The site on this glutaredoxin domain-containing protein, from the nematode group Rhabditina, posed a mixed chemical problem. Greasy side chains lay beside lysines and acidic residues, so a binder had to bury hydrophobic surface while still satisfying charged and polar neighbors. Glutaredoxins are small proteins best known for thiol-disulfide exchange. The binder was a nanobody, altered in rounds, with each variant compared with the best design so far, called the parent. Both the structures and the changes in binding reported here were computed by a model that judged predicted interfaces; nothing was measured.

Target sequence: MGGVTSKVNVDVVQEQVKKDPVVMYTKNSCTFCNKAKDLFSDVKVAYKEVNLDSLKEAQPQDYLGIVNGLVYTTRQTSVPQIFICGRFVGGFTELEALRNAGHLFEAIAQCTGENAPQE

Starting nanobody: EVQLVESGGGLVQAGGFLRLSCELRGSTFSNYAMAWFRQAPGKEREFVAGMYSNAFYAEFVKGRFTISRDNAKSTVYLQMSSLKPEDTAIYFCARGSGWILPDRPDRYDYWGRGTQVTVSS

In silico complex, binder last:
């Protein structure tokens, strides 16, 4: 019966998404993840990628707890899942809307302590 | 004291390759953006490549250079291939906290002394 416990490690996810101003959870072969990466590259914004397939391979004992913690936090099972300053923004569509509204740099600046550069 | 120590520069023929290394000493590493800039004689210092988790490249790089980092060794690398005489410059390593616009020099608070790259035709 060991190992079947439904690990839900919300604390690990909360710590992870607060360590970097922009954190994105991805999987391999993910079209909208690639679109989000292209958007970040175009506007020149750094981000921390947490690839869930890589996590499963590298840390199989922690994987399920982290994925369950992520789903508990965001209520989403699809990728990408994007956090800015510890706050869930959504996936690519929501990121694109934030960029198009001219608020992306401002959102990132809230936790970096810098004045936002002009977008 | 915080120091950035570049190595790997030298003389190489056009079409050749070099790998530059830069070790950050006296500081944490994994929480900083790292970048390479270059300066040719009589020109302003220009951005080459930068990296936190993902990489950014100046347009002139066109896939010829690759930036990477090894957090365990507190080291950032620039793998340079298909080198051209135009790439001749002093290459500087920089550390910063800039999450936005990593190609701007003002995002970086510590700079190495640089390593010379000379590409002969």
């Amino acid at each position: 019966m060991g190992g079947v416990t439904s690990k839900v490690n919300v604390d690990v996810v909360q710590e992870q998404v607060k360590k970097d101003p922009v954190v994105m959870y991805t999987k391999n072969s993910c079209t909208f993840c690639n679109k989000a990466k292209d958007l970040f590259s175009d506007v020149k914004v750094a981000y921390k990628e947490v690839n869930l397939d890589s996590l499963k391979e590298a840390q199989p004992q922690d994987y399920l707890g982290i994925v369950n913690g992520l789903v508990y936090t965001t209520r989403q099972t699809s990728v990408p899942q994007i956090f800015i300053c510890g706050r869930f923004v959504g996936g690519f569509t929501e990121l694109e809307a934030l960029r198009n509204a001219g608020h992306l740099f401002e959102a990132i600046a809230q936790c970096t302590g810098e004045n936002a550069p002009q977008e | 004291e915080v120091q950035l120590v570049e190595s790997g520069g030298g003389l190489v023929q056009a079409g050749g390759f070099l790998r530059l290394s830069c070790e950050l000493r006296g500081s944490t590493f994994s929480n900083y953006a790292m970048a390479w800039f270059r300066q040719a004689p009589g020109k302003e210092r220009e951005f080459v490549a930068g990296m936190y988790s993902n990489a950014f490249y100046a347009e002139f790089v066109k896939g010829r250079f690759t930036i990477s980092r090894d957090n365990a060794k507190s080291t950032v690398y620039l793998q340079m291939s298909s080198l051209k005489p135009e790439d001749t410059a002093i290459y500087f390593c920089a550390r910063g906290s800039g999450w936005i616009l990593p190609d701007r020099p003002d995002r970086y608070d510590y700079w190495g002394r640089g390593t010379q790259v000379t590409v002969s035709s």

Residues are numbered sequentially along each chain as shown, not by an antibody numbering scheme. In the starting model, two binder loops made the contacts. CDR2 contributed Y52, S53, N54 and F56, and CDR3 contributed W99 through D103. They met the target around D20 and P21, along K44 to K48, and near F105, I108, T112 and P117.

Round 1 made the change Y52G/W99Y, in CDR2 and CDR3. It was predicted to be severely harmful, and the parent stayed. In the parent, binder Y52 hydrogen bonded to and packed against the target's D20, while W99 lay across the target's D20, P21, A46 and T112. No trustworthy pose came back for the variant. Glycine has no side chain to replace tyrosine's contacts, which probably contributed, but the two changes could not be separated here.

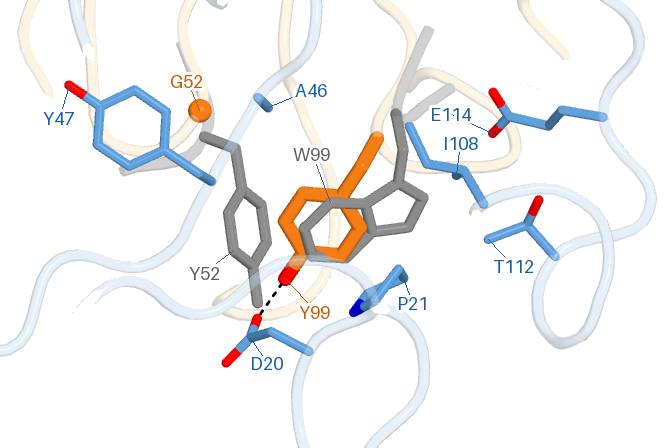
Close-up of Y52G and W99Y, with the old side chains gray, the new ones orange and target residues D20, P21, A46, Y47, I108, T112 and E114 blue. Only one of the repeated predictions is pictured each time, with dashes for its possible hydrogen bonds; the text follows the consensus of the predictions, so the two can differ.

Round 2 combined W99Y/P102T, both in CDR3. The prediction was again strongly harmful, and the parent was kept. Binder P102 had packed on the target's K44, at the other end of the loop's contact from W99. The model did not settle on a reliable placement for the pair, so the contacts cannot show which change cost more.

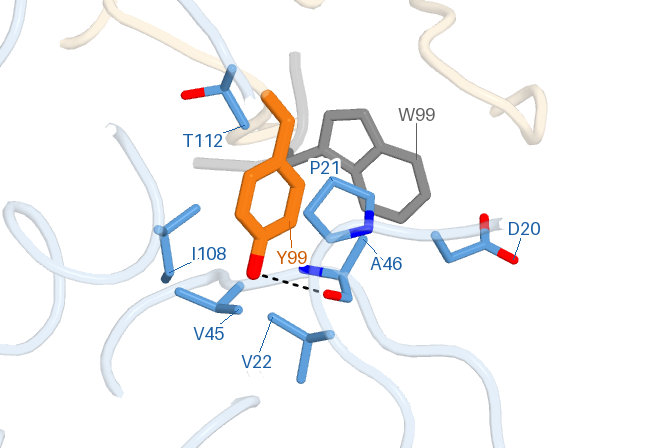
Close-up of W99Y from the W99Y/P102T variant, with target residues including D20, P21, A46 and T112.

Round 3 changed a single CDR3 residue, L101V. A large harmful effect was predicted, and the parent was unchanged. Binder L101 had packed on the target's K44, F105 and P117, and its backbone had paired with that of K44. The variant's pose could not be trusted. Valine is shorter than leucine, so it probably filled this greasy space less well.

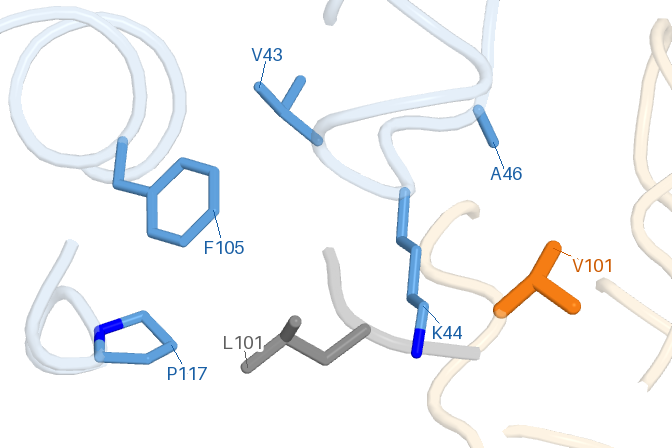
Close-up of L101V, laid onto the earlier design's pose, with target residues V43, K44, A46, F105 and P117.

Round 4 joined N54I/L101Q, one change in each loop. It was predicted to be harmful, though not drastically so, and the parent remained. Binder I54 still packed on the target's Y47 but lost the hydrogen bond that N54 had made to the Y47 backbone. Q101 kept the backbone pairing with K44 and the packing on P117, but not the packing on K44 and F105. A new hydrogen bond from binder S97 to the target's E114 did not make up the difference. Loss of polarity at 54 and of greasy character at 101 may both have mattered.

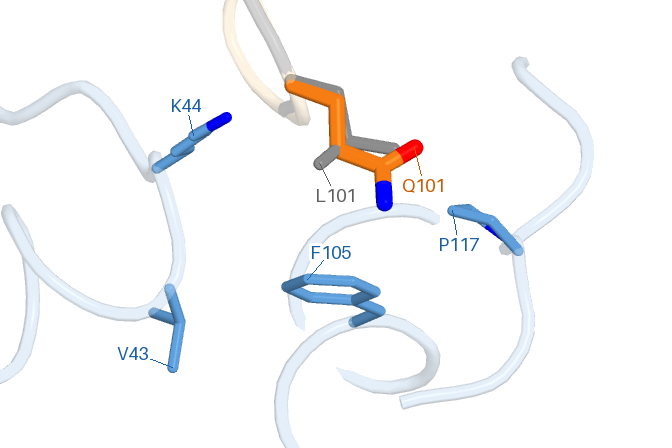
Close-up of L101Q from the N54I/L101Q variant, with target residues V43, K44, F105 and P117.

Round 5 introduced S53W in CDR2. This was predicted to be very harmful, and the parent carried on. Binder S53 was a small residue resting against the target's K48. With tryptophan there, the model lost confidence in the interface. The likeliest reason is size: the large ring system probably did not fit where serine had.

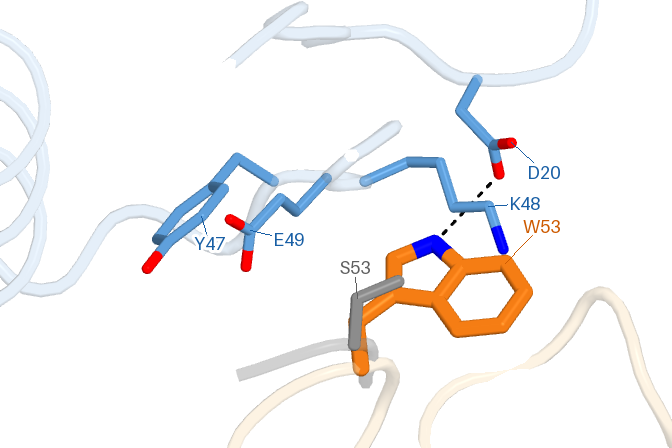
Close-up of S53W, with target residues D20, Y47, K48 and E49.

Round 6 paired F56Q/W99Y, spanning CDR2 and CDR3. The outcome was a large predicted harm, so the parent held. Binder F56 had packed on the target's K44, V45 and A46, next to the A46 contact made by W99. No dependable pose was obtained. Replacing an aromatic ring with a polar amide probably weakened the hydrophobic contact, although W99Y was changed at the same time.

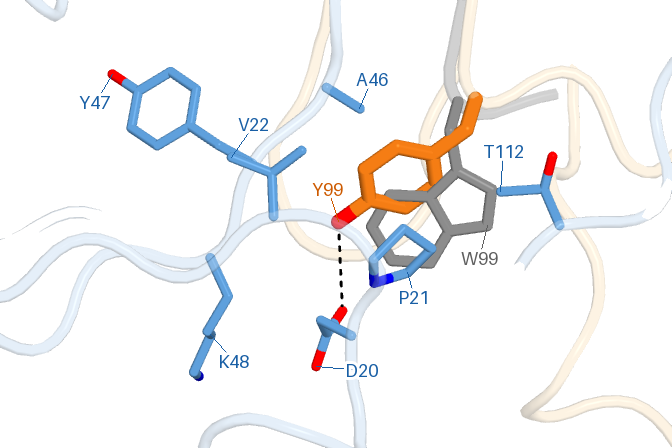
Close-up of W99Y from the F56Q/W99Y variant, with target residues including D20, P21, A46, Y47 and T112.

Round 7 made W99Y alone. It was predicted to be harmful, by a plain rather than a large margin, and the parent was retained. Binder Y99 still packed on the target's P21 and T112, kept its backbone pairing with A46 and added a backbone hydrogen bond to E114. It lost the packing on D20 and A46, and binder L101 lost its contact with F105. Tyrosine's smaller aromatic surface is a likely reason. Because rounds 1, 2 and 6 fared worse than this single change, Y52G, P102T and F56Q each probably added harm of their own.

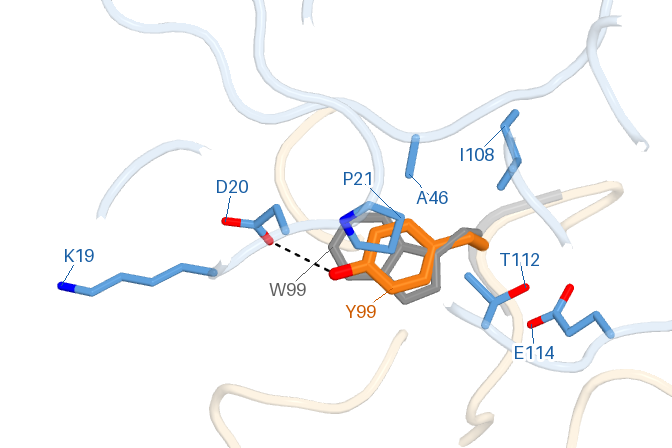
Close-up of W99Y as a single change, with target residues including D20, P21, A46, T112 and E114.

Round 8 placed a negative charge in CDR3 with P102E. The prediction was strongly harmful, and the parent was left in place. Binder P102 had packed on the target's K44, and an acid might have been expected to suit that lysine. The model nevertheless gave no pose worth reading, and the contacts do not explain why.

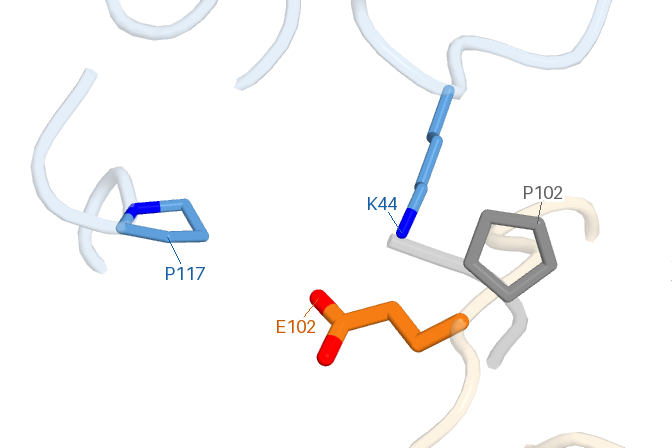
Close-up of P102E, laid onto the earlier design's pose, with target residues K44 and P117.

Round 9 combined P102I/D106E in CDR3. It was predicted to be helpful, and this variant became the parent. Binder I102 formed a backbone pairing with the target's K44 in place of P102's packing. Elsewhere, F56 gained contact with the target's S41, I100 with E114, and R107 hydrogen bonded to the backbone of N115. In exchange, I100 lost P117, L101 lost its packing on K44, and the salt bridge from binder D103 to K44 disappeared. Isoleucine is free of proline's limits on backbone hydrogen bonding, which may have helped, but E102 had the same freedom and failed, so that cannot be the whole story. Residue 106 had no steady target contact before or after, and its share is unknown.

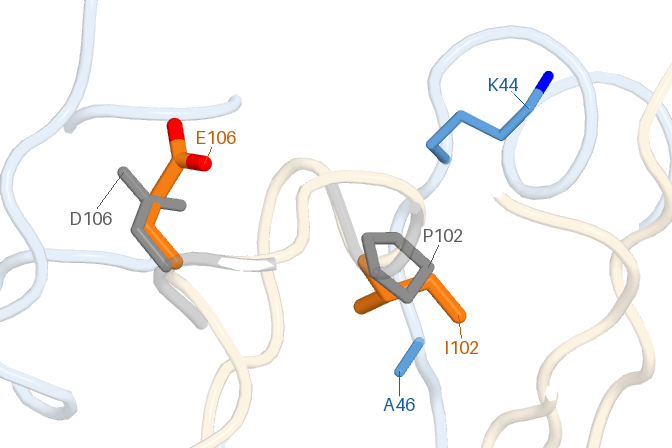
Close-up of P102I and D106E, with target residues K44 and A46.

Round 10 changed this new parent by N54W/I102Q. A large harmful effect was predicted, and the parent stayed. Binder N54 now hydrogen bonded to the backbone of the target's V45 and Y47 and packed on Y47, while I102 held its backbone pairing with K44. The variant's interface was too uncertain to interpret. Tryptophan's bulk in a place that had held a small polar residue is a plausible cause, but I102Q may also have contributed.

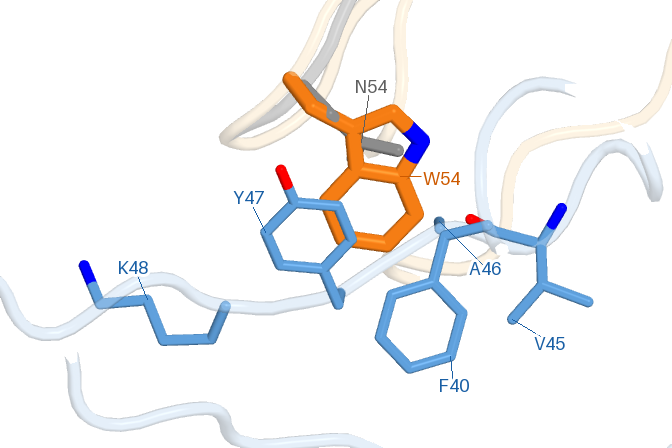
Close-up of N54W from the N54W/I102Q variant, laid onto the earlier design's pose, with target residues F40, V45, A46, Y47 and K48.

Round 11 brought together W99Y/I102T. It too was predicted to be badly harmful, leaving the parent as it was. In this parent, binder W99 reached the target's D20, P21, V22, A46, Y47 and T112, and its backbone bonded to A46 and E114. The model offered no convincing pose for the pair. Tyrosine probably covered less of that broad surface, but the contribution of T102 could not be isolated.

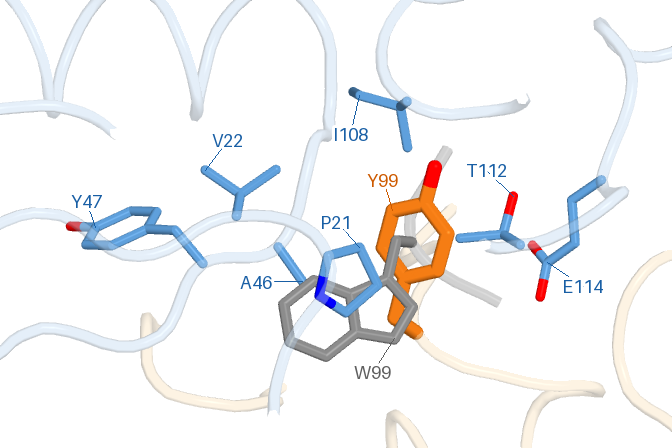
Close-up of W99Y from the W99Y/I102T variant, with target residues including P21, V22, A46, Y47, T112 and E114.

Round 12 changed one CDR2 residue, N54D. The model judged it helpful, and it became the parent. Binder D54 kept its packing on the target's Y47 and hydrogen bonded to Y47, replacing N54's bonds to the backbone of V45 and Y47. Binder Y52 regained contact with D20, F56 reached Y47, and I102 packed on K44. Against this, F56 gave up K44, and W99 gave up V22 and Y47. Aspartate is about the size of asparagine but negatively charged, which probably suited a surface containing the target's K37 and K48.

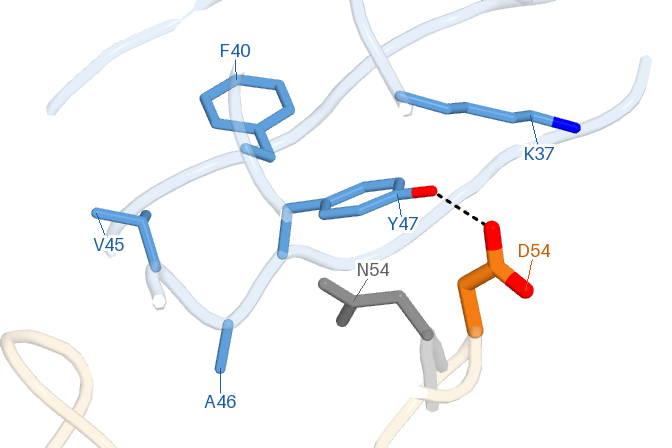
Close-up of N54D, with target residues K37, F40, V45, A46 and Y47.

Round 13 made the change D54N/I102T. It was predicted to be severely harmful, and the parent was kept. D54N alone would simply have restored the previous parent, which was plainly behind but not far behind. The much larger loss therefore points to T102. Binder I102 had packed on the target's K44 and A46, and threonine, being smaller and more polar, probably served that contact poorly. No reliable pose was available to confirm it.

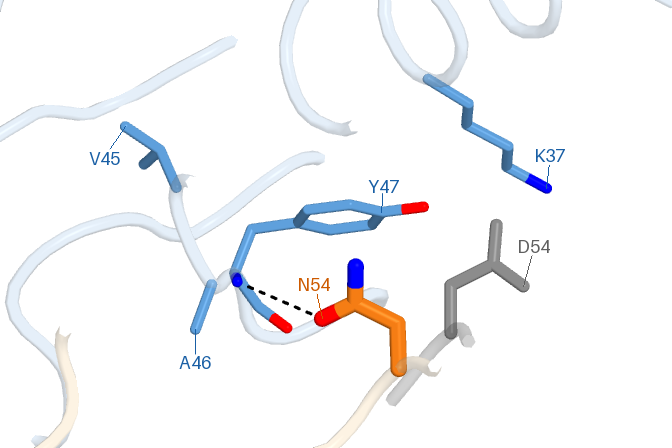
Close-up of D54N from the D54N/I102T variant, with target residues K37, V45, A46 and Y47.

Round 14 replaced a CDR3 residue with I100N. The predicted effect was strongly harmful, and the parent did not change. Binder I100 had packed on the target's F105, I108, E114 and A116, with a backbone hydrogen bond to E114. The variant gave no settled interface. A polar amide was probably a poor match for the greasy surface of F105 and I108.

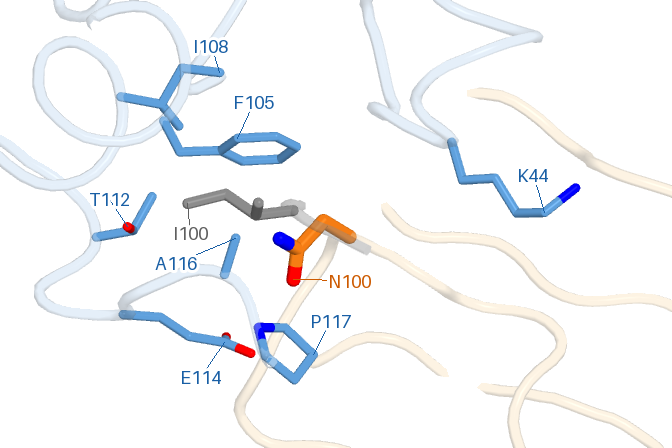
Close-up of I100N, with target residues including F105, I108, E114, A116 and P117.

Round 15 trimmed and reshaped two greasy residues with F56V/I100L. Large harm was predicted, so the parent persisted. Here the pose could be read. Binder V56 kept the target's S41 and Y47 and touched K44, but lost V45 and A46. L100 kept everything except A116. Binder Y52 lost its hydrogen bond and packing with D20 and its contact with Y47, while D54 sat near the like-charged E49. Valine's smaller surface probably mattered, though the share due to I100L is unresolved.

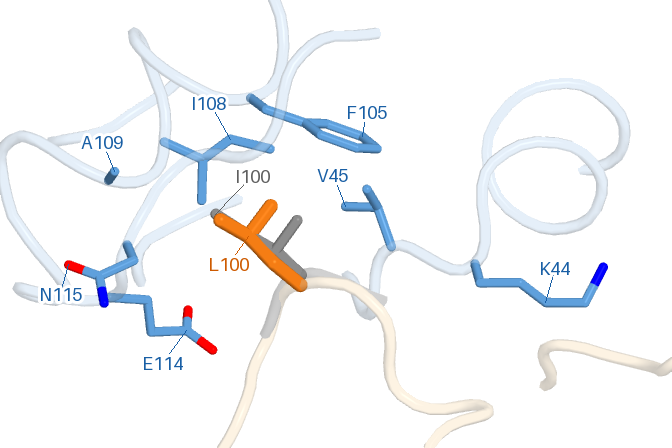
Close-up of I100L from the F56V/I100L variant, with target residues including K44, V45, F105, I108 and E114.

Round 16 joined A33V/G96L, in CDR1 and CDR3. It was predicted to be helpful and became the parent. Binder V33 only grazed the target's A46, and L96 made no steady contact, so direct contacts do not account for the gain. Elsewhere, binder D54 formed a salt bridge with the target's K37, though close to the like-charged E49, and I100 reached V45. Binder S53 lost its hydrogen bond to the Y47 backbone, and L101 its packing on F105. The two larger greasy residues may have steadied the loops, but that is a guess, and their effects were not separated.

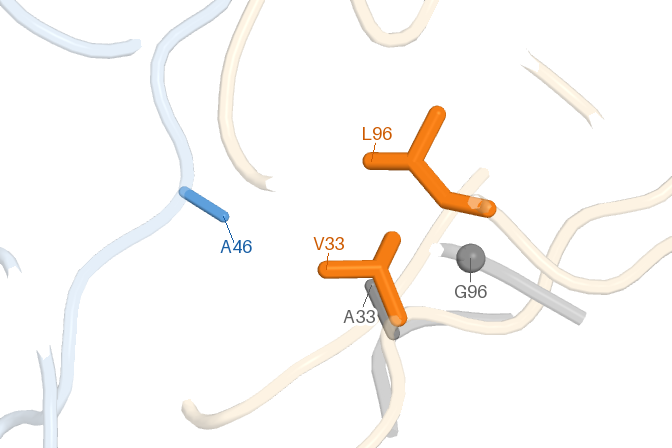
Close-up of A33V and G96L, with target residue A46.

The overall best design was the one from round 16, carrying P102I, D106E, N54D, A33V and G96L. It was predicted to be far better than the starting nanobody, with a confidently modeled interface.

Final nanobody: EVQLVESGGGLVQAGGFLRLSCELRGSTFSNYVMAWFRQAPGKEREFVAGMYSDAFYAEFVKGRFTISRDNAKSTVYLQMSSLKPEDTAIYFCARLSGWILIDRPERYDYWGRGTQVTVSS

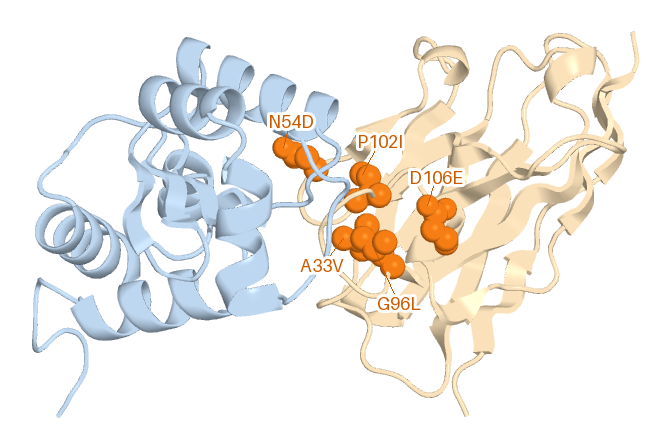
The whole final complex, with the target pale blue, the binder pale orange and the side chains that differ from the start shown as orange spheres.

For this target, the predictions favored a broad, greasy CDR3 contact flanked by a polar CDR2. At binder position 99 they favored tryptophan: tyrosine was harmful alone and in every combination. Position 100 called for isoleucine against the target's F105 and I108; asparagine failed outright, while leucine was seen only beside F56V. Position 101 favored leucine over the shorter valine, and glutamine did poorly alongside N54I. At position 102, isoleucine was favored near K44 and A46, although it arrived with D106E. Glutamate failed there alone, threonine failed in three pairings, and glutamine failed in one.

In CDR2, position 54 favored a small acid near K37 and Y47, despite the nearby E49. Isoleucine and tryptophan did badly there, each with a second change. Position 53 favored a small residue over tryptophan. Phenylalanine at 56 and tyrosine at 52 appeared worth keeping, though their replacements were tested only in pairs. The salt bridge from binder D103 to K44 seemed dispensable, since it was lost in a round that helped. The choices to avoid were bulk at 53 and probably 54, polar substitutes at 100 and probably 101, and the assumption that an acid near a lysine must help. The gain from A33V/G96L also suggests that residues with little or no target contact can matter, for reasons these models do not show.